Researcher: Which surface of the target does this binder cover? The target is an RNA polymerase sigma-70 factor from Niabella, and the binder is a 72-residue minibinder.

Target sequence: MLIAKDDQRAFRDLFNLFAERLTAFSYSITRNRDAASEVLDTVFIKLWKNRRSLADVQNLTIYLYAAVKNASLNYLARKANENQTQPFDFINIQLTHDELPDQKLISAEIFEKIKKAVDELPTRCKMIFKLVREDGLKYKEVARVLNISENTVDAQMVIAVKRIGASVRHYFDYFPGRFQKKQ

Starting binder: SRLRRRIRAMRAFLRRLERYVEESGGGEDSEQLRELAEHMKEALAALLERLARGDDDDDDDDDRAARRLARR

Folding the sequences together gives this model.
Amino acid sequence: MLIAKDDQRAFRDLFNLFAERLTAFSYSITRNRDAASEVLDTVFIKLWKNRRSLADVQNLTIYLYAAVKNASLNYLARKANENQTQPFDFINIQLTHDELPDQKLISAEIFEKIKKAVDELPTRCKMIFKLVREDGLKYKEVARVLNISENTVDAQMVIAVKRIGASVRHYFDYFPGRFQKKQ
Amino acid sequence: SRLRRRIRAMRAFLRRLERYVEESGGGEDSEQLRELAEHMKEALAALLERLARGDDDDDDDDDRAARRLARR
């Protein structure tokens, strides 16, 4: 076999780097863990088969998230023919404990308040916030993945930050001076 | 743990990949996917050895992998 070791190593690195996040993203759409696992695996098998033509892809993150979104929506379309299902924008997103990058700098109580505030966001707002803050996608990338405008992403992020900020400020008002100062 | 989740994901992927190869009927595509399967089996074995040692710290490995991919 003439497959270069660099291609195999790159695939392994992509899988290890993205598999968990992409599975969680698919689950947020499909609400079915077996479907999310199958979506992820199918996307990565296809990625390997098409790896040479993908050398020209400018943003692999957008490609992967879009492929997972599309495969997840296809699952929902098939399920809708059998059952009613809600549109993507109404799917609840489960926040994981490892998804907040500032956890090391924030007390456990503040972290739990932030986690609760994110969980209480409207479904589309929560999805956008998670993709930006937990998955590290830029606003333009989120817009392309979700097929919405950058203005929509910006507006939803403003709403999310405002609601989370209000939750944190309420906590500080109740326990003044007990926590690290925030700017 | 994160290591256990990674192992579970890789096992599931390998099962589906092997089924896909079996259903593809041969040819260059089957050879390429079989080579990938062997590489991912080696990667899984390495993760299982880490699990047996009790080594769950993956953060440095992820940072290194992200840097390698950014060069591409």
């Amino acid at each position: 076999m003439l497959i270069a070791k660099d291609d195999q190593r790159a695939f392994r690195d992509l899988f290890n780097l993205f598999a968990e996040r992409l599975t969680a993203f698919s689950y947020s759409i499909t609400r079915n863990r077996d479907a999310a696992s199958e979506v992820l695996d199918t996307v990565f098998i296809k990625l390997w088969k098409n790896r040479r033509s993908l050398a020209d892809v400018q943003n692999l993150t957008i490609y992967l998230y879009a492929a997972v979104k599309n495969a997840s929506l296809n699952y929902l379309a098939r399920k809708a023919n059998e059952n009613q299902t809600q549109p993507f924008d109404f799917i609840n997103i489960q926040l994981t404990h490892d998804e907040l990058p500032d956890q090391k700098l924030i007390s456990a109580e503040i972290f739990e308040k932030i986690k609760k505030a994110v969980d209480e966001l409207p479904t589309r707002c929560k999805m956008i916030f998670k993709l930006v803050r937990e998955d590290g996608l830029k606003y333009k990338e989120v817009a392309r993945v979700l097929n919405i405008s950058e203005n929509t992403v910006d507006a939803q992020m403003v709403i999310a930050v405002k609601r989370i900020g209000a939750s944190v400020r309420h906590y500080f008002d109740y326990f003044p001076g007990r926590f690290q100062k925030k700017q | 743990s994160r290591l256990r989740r990674r192992i579970r994901a890789m096992r599931a992927f390998l099962r589906r990949l092997e089924r896909y190869v079996e259903e593809s009927g041969g040819g260059e595509d089957s050879e390429q996917l079989r080579e990938l399967a062997e590489h991912m089996k080696e990667a899984l074995a390495a993760l299982l050895e880490r699990l047996a040692r009790g080594d769950d710290d993956d953060d440095d490995d992820d940072d290194r992998a992200a840097r390698r991919l950014a060069r591409r």

Modeller: Its three helices cover a helical surface near the target's N-terminus. There the target's hydrophobic Phe11, Phe15, Phe44, Ile45 and Trp48 lie among charged residues such as Asp13, Glu20 and Asp41. All structures and binding outcomes here come from a structure prediction model, not from measurement.

Researcher: What about changing methionine 40 to histidine? In helix 2, the methionine rests against target Phe11, Arg12 and Phe15.

Modeller: That candidate is predicted to bind far more weakly, and has no reliable placement on the target. A rigid, polar ring probably suits the two phenylalanines less well than flexible, nonpolar methionine.

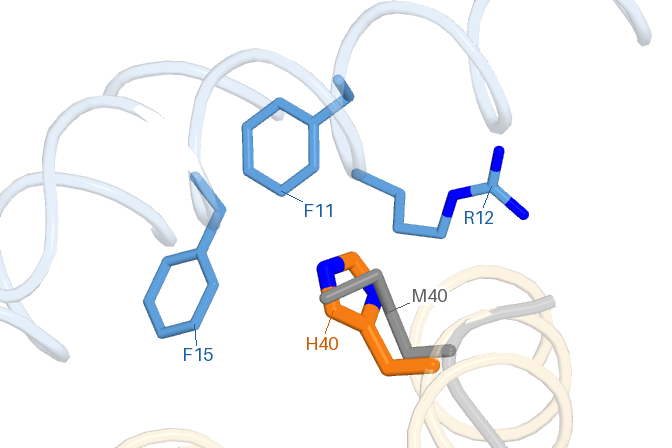
Binder methionine 40 (gray) to histidine (orange), with target Phe11, Arg12 and Phe15 in blue. The close-ups each come from a single predicted structure, whose polar contacts are dashed; a bond that most other predictions lack is treated as absent in the text.

Researcher: Take arginine 2 to asparagine, arginine 16 to asparagine, glutamine 32 to tryptophan and arginine 72 to tyrosine together.

Modeller: In the parent, meaning the best design so far, Arg2 grazes target Glu20 and Gln32 meets target Met1 and Ile3. Arg16 and Arg72 form salt bridges to target Asp41 and Asp7, respectively. Predicted binding is greatly reduced, with no dependable complex. Removing both bridges could explain it, but no change is isolated.

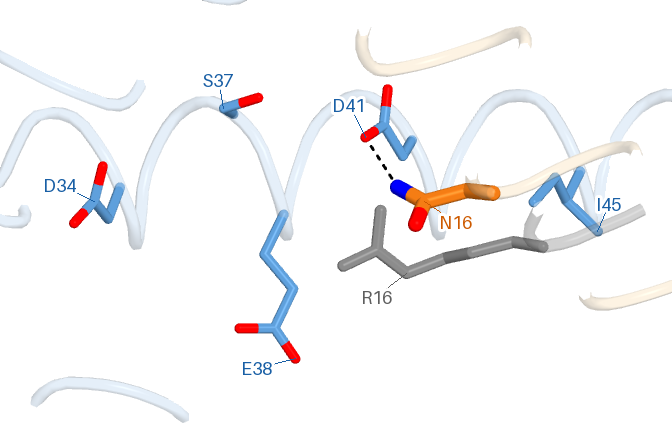
Binder arginine 16 to asparagine, with target Glu38 and Asp41.

Researcher: And arginine 6 to glutamate with arginine 16 to glycine? These helix 1 arginines contact target Asn16 and Asp41, respectively.

Modeller: This is expected to be a much weaker binder, and its position is uncertain. It gives up positive charge facing an acidic surface, and glycine may also loosen the helix.

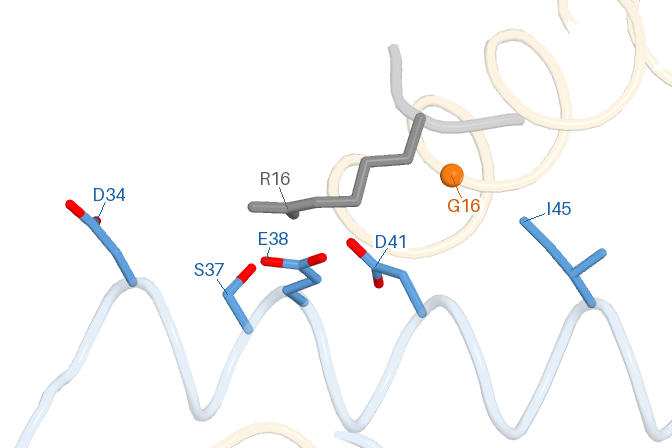
Binder arginine 16 to glycine, overlaid on the parent's pose, with target Glu38 and Asp41.

Researcher: How about phenylalanine 13 to methionine with alanine 43 to aspartate?

Modeller: From helix 1, Phe13 reaches target Phe11, Phe15, Asp41, Phe44 and Ile45, while Ala43 in helix 2 touches target Arg12. The pair is predicted to be very damaging, leaving no trustworthy arrangement. Losing the ring may spoil the packing, though the aspartate could also contribute.

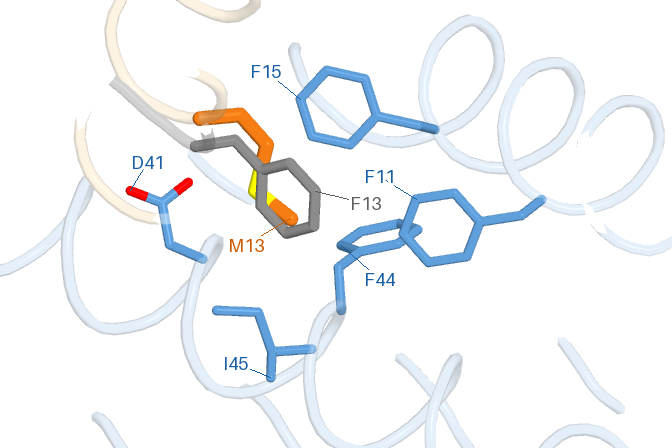
Binder phenylalanine 13 to methionine, with target Phe11, Phe15, Phe44 and Ile45.

Researcher: What of aspartate 29 to proline with glutamate 35 to valine, in helix 2? Asp29 only brushes target Lys49, and Glu35 skims target Ile3 and Gln8.

Modeller: Predicted binding is reduced. Pro29 makes no lasting contact, and Val35 still skims target Gln8. Elsewhere, binder Ala66 meets target Leu17, while binder Arg72 loses its bridge to target Asp7. That loss may matter, but the local contacts explain little.

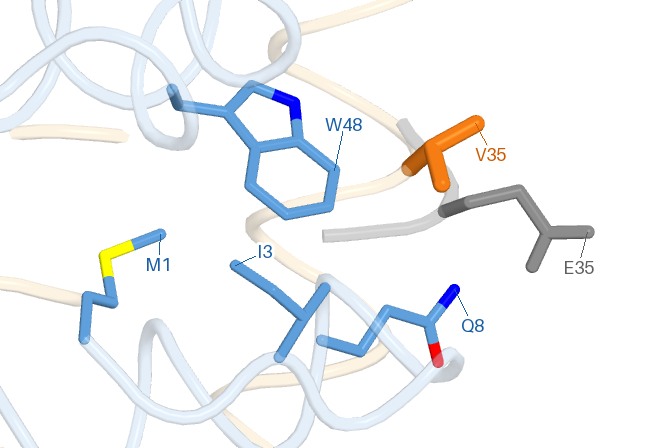
Binder glutamate 35 to valine, with target Ile3, Gln8 and Trp48.

Researcher: Consider alanine 12 to isoleucine, phenylalanine 13 to isoleucine, alanine 66 to leucine and arginine 72 to lysine.

Modeller: Ala12 lightly touches target Ser37 and Asp41, and Ala66 grazes target Leu17. Phe13 sits on the hydrophobic patch, and Arg72 pairs with target Asp7. By the model, this candidate is far less likely to bind and finds no clear position. Crowding from the larger side chains or loss of the ring could be responsible.

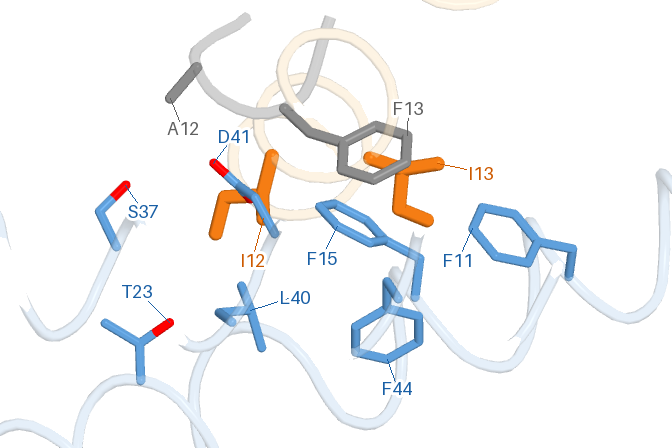
Binder phenylalanine 13 to isoleucine and alanine 12 to isoleucine, overlaid on the parent's pose, with target Phe15, Ser37 and Asp41.

Researcher: And arginine 6 to lysine alone? The arginine lies against target Asn16.

Modeller: This candidate is predicted to bind more tightly and becomes the parent. Lys6 keeps the positive charge but only brushes target Asn16, so the contacts don't explain the gain.

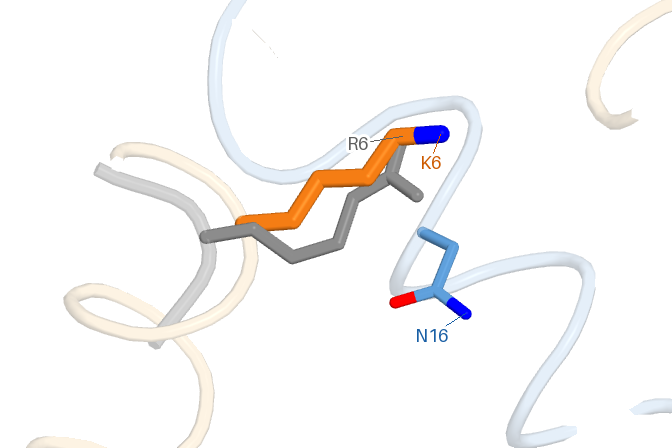
Binder arginine 6 to lysine, with target Asn16.

Researcher: What follows from arginine 16 to lysine with methionine 40 to valine? Arg16 bridges to target Asp41, and Met40 covers target Phe11 and Phe15.

Modeller: Predicted binding is sharply reduced, and no convincing complex emerges. Both changes keep the general chemistry but shorten the side chain, so reach and shape may matter at either site.

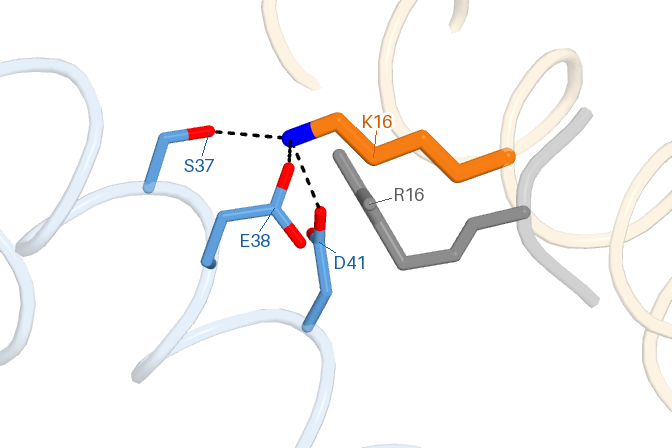
Binder arginine 16 to lysine, with target Ser37, Glu38 and Asp41.

Researcher: How does leucine 36 to serine with leucine 69 to tryptophan fare?

Modeller: Leu36 in helix 2 contacts target Phe11 and Trp48, and Leu69 in helix 3 contacts target Ala10, Asp13 and Leu14. The result is expected to be a far weaker binder, with unresolved placement. Serine may offer too little hydrophobic surface, and tryptophan too much bulk.

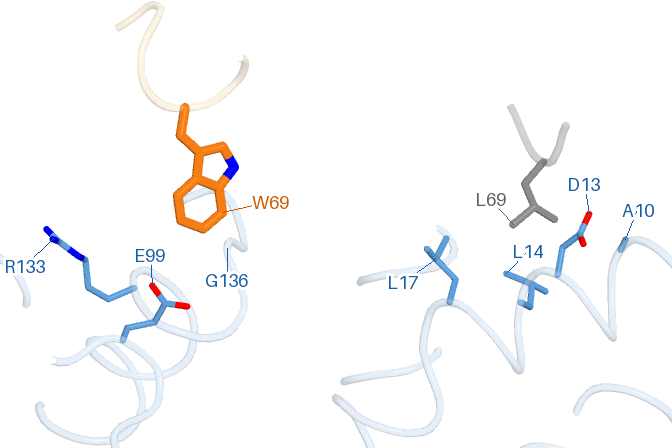
Binder leucine 69 to tryptophan, overlaid on the parent's pose, with target Ala10, Asp13 and Leu14.

Researcher: What about glutamate 35 to tryptophan? The glutamate hardly reaches target Gln8.

Modeller: The candidate is predicted to bind more weakly. Trp35 makes the same faint contact, although binder Gln32 gains a backbone hydrogen bond to target Trp48. The large ring apparently finds little to cover.

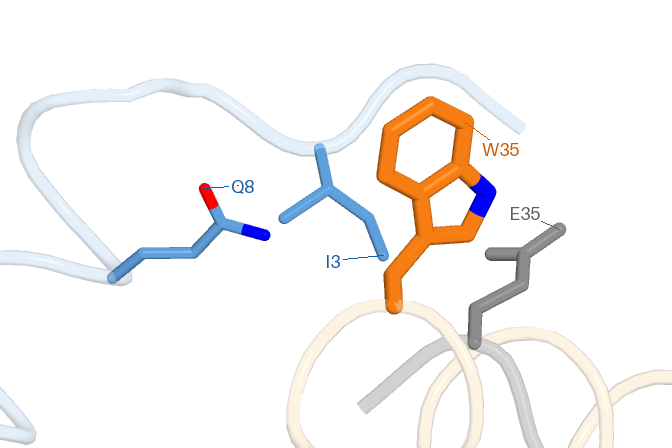
Binder glutamate 35 to tryptophan, with target Ile3 and Gln8.

Researcher: Take histidine 39 to leucine with aspartate 63 to alanine. His39 in helix 2 touches target Gln8 and hydrogen-bonds to its backbone, while Asp63 in helix 3 has no regular target partner.

Modeller: Predicted binding is greatly improved, and both changes carry forward. Leu39 nestles among target Gln8, Phe11, Arg12 and Trp48. Binder Tyr20 gains a hydrogen bond to target Asp41, while binder Phe13 loses touch with target Phe11 and Phe44. Leucine's hydrophobic packing is a plausible reason, though the two changes aren't separated.

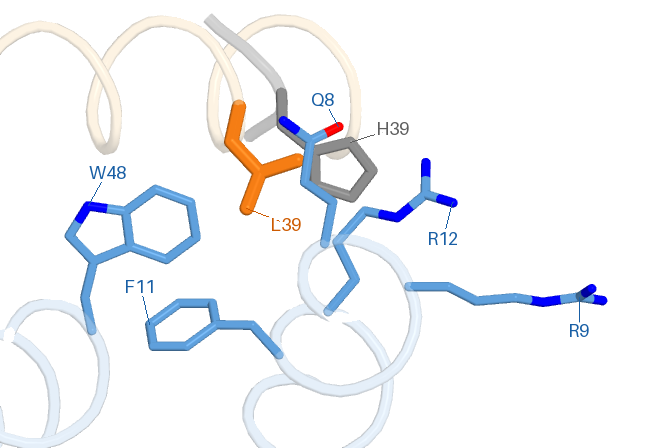
Binder histidine 39 to leucine, with target Gln8, Phe11, Arg12 and Trp48.

Researcher: And leucine 39 to glutamine with leucine 69 to asparagine? Leu39 has those contacts, and Leu69 lies by target Ala10 and Leu14.

Modeller: Together they are predicted to be severely damaging, with no credible bound arrangement. Polar amides probably serve poorly where leucines covered nonpolar surface.

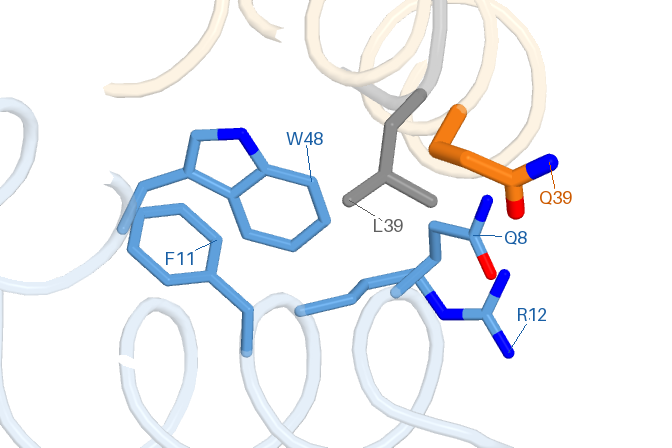
Binder leucine 39 to glutamine, with target Phe11 and Trp48.

Researcher: Consider methionine 10 to alanine, tyrosine 20 to arginine, lysine 41 to arginine and aspartate 61 to glutamate.

Modeller: In helix 1, Met10 rests on target Phe15, and Tyr20 contacts target Asp41 and Ile45. Binder Lys41 and Asp61 have no consistent target contact. The combination is predicted to be advantageous and becomes the parent. Arg20 forms salt bridges to target Glu38 and Asp41 while still touching Ile45. Ala10 only grazes target Phe15, Arg41 stays unengaged, and Glu61 sits near the like-charged target Asp13. The new bridges may outweigh those drawbacks, but no single change can take the credit.

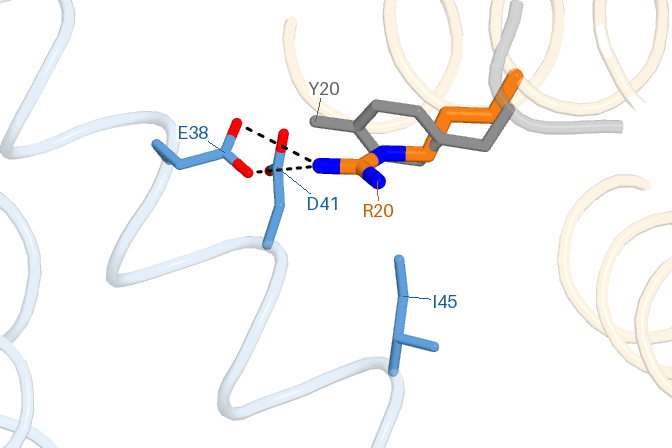
Binder tyrosine 20 to arginine, with target Glu38, Asp41 and Ile45.

Researcher: What does phenylalanine 13 to arginine do? The ring now contacts target Phe15, Asp41, Phe44 and Ile45.

Modeller: The model makes this candidate much less likely to bind. The binder shifts, Arg13 lies against target Phe15 and Leu40, and helix 1 loses packing against target Asn16 and Glu20. A charge seems ill suited to this largely hydrophobic site.

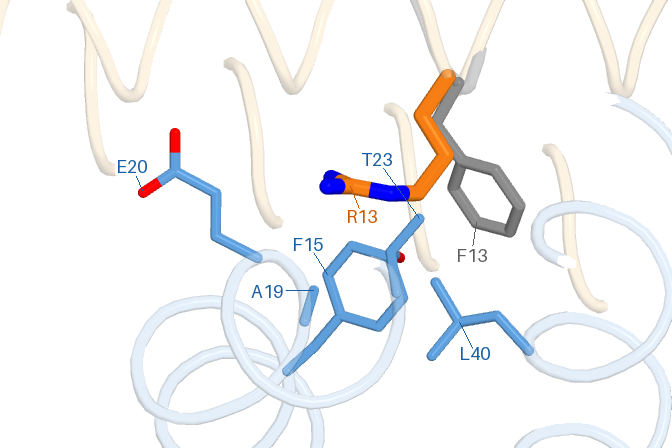
Binder phenylalanine 13 to arginine, with the parent overlaid on the new pose, and target Phe15 and Leu40.

Researcher: And leucine 39 to valine, where the leucine meets target Gln8, Phe11, Arg12 and Trp48?

Modeller: Predicted binding is essentially unchanged, and the parent stays. Val39 loses target Phe11 but keeps the others, suggesting that a smaller hydrophobic side chain suffices.

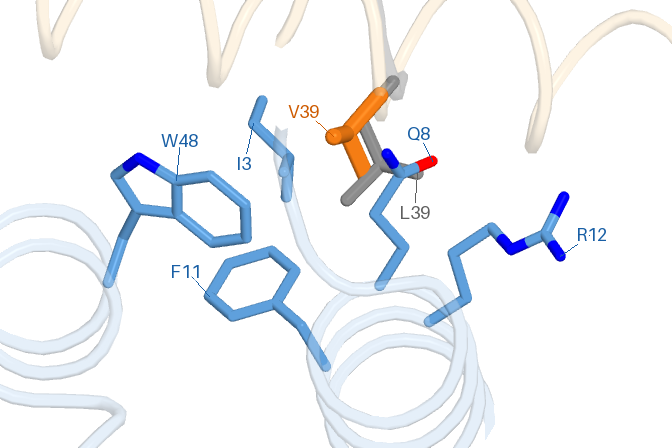
Binder leucine 39 to valine, with target Gln8, Phe11, Arg12 and Trp48.

Researcher: How about arginine 20 to lysine, leucine 47 to phenylalanine, alanine 66 to glycine and arginine 72 to tyrosine?

Modeller: Arg20 bridges to target Glu38 and Asp41, and the terminal Arg72 to target Asp7. Leu47 and Ala66 skim target Asn16 and Leu17, respectively. This is expected to be a weaker binder. Phe47 settles against target Asn16, and Tyr72 spreads over target Asp6, Asp7, Ala10, Leu54 and Ala55, but neither Lys20 nor Tyr72 forms a salt bridge. The added packing may not repay that loss, and glycine may destabilize helix 3.

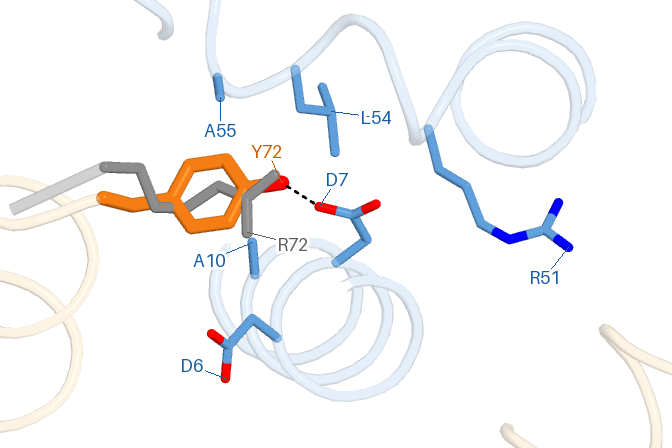
Binder arginine 72 to tyrosine, with target Asp6, Asp7, Ala10, Leu54 and Ala55.

Researcher: What of phenylalanine 13 to serine, replacing the ring against target Phe15, Asp41, Phe44 and Ile45?

Modeller: That candidate is predicted to bind far more weakly. Ser13 touches target Phe15 and hydrogen-bonds to Asp41, but misses Phe44 and Ile45. Binder Arg20 also loses its bridge to target Asp41. A hydrogen bond apparently cannot replace the ring's packing.

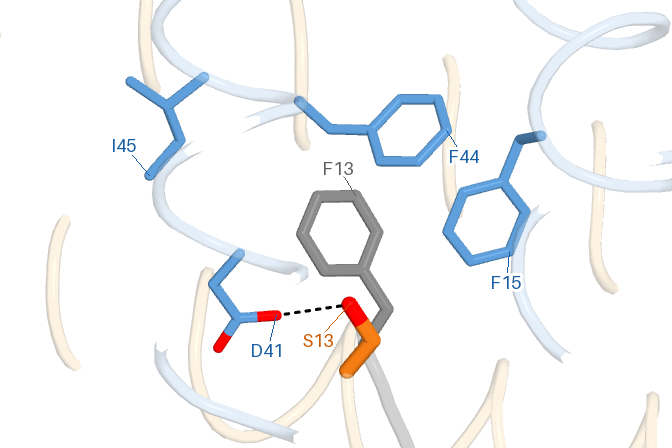
Binder phenylalanine 13 to serine, with target Phe15, Asp41, Phe44 and Ile45.

Researcher: Which design is best overall?

Modeller: The one carrying Lys6, Ala10, Arg20, Leu39, Arg41, Glu61 and Ala63. It is predicted to bind far more tightly than the start, with a confidently modelled interface.

Final binder: SRLRRKIRAARAFLRRLERRVEESGGGEDSEQLRELAELMREALAALLERLARGDDDDDDEDARAARRLARR

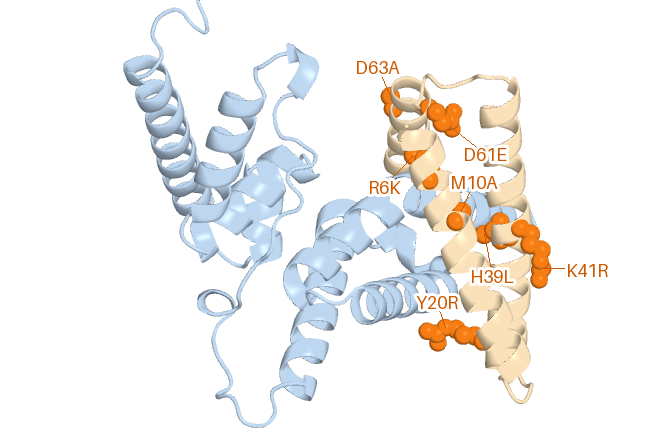
The final complex, with the target pale blue, the binder pale orange and side chains that differ from the start as orange spheres.

Researcher: So what does this target want from a binder?

Modeller: The predictions favor a hydrophobic centre. The clearest case is phenylalanine at binder position 13, against target Phe15, Phe44 and Ile45. They also favor methionine at 40 beside target Phe15, and leucine or valine at 39 beside target Trp48. Binder Leu36 and Leu69 look worth keeping, though that evidence comes from combined changes.

Around the centre, they favor arginines facing acids: binder Arg16 and Arg20 at the target's Glu38 and Asp41 patch, and binder Arg72 at target Asp7. This too rests on combined changes. At binder position 6, lysine is preferred, for no evident reason.

They argue against polar replacements in the centre, against giving up those salt bridges, and against hydrophobic replacements for binder Glu35, which pairs with target Arg51 in the final model.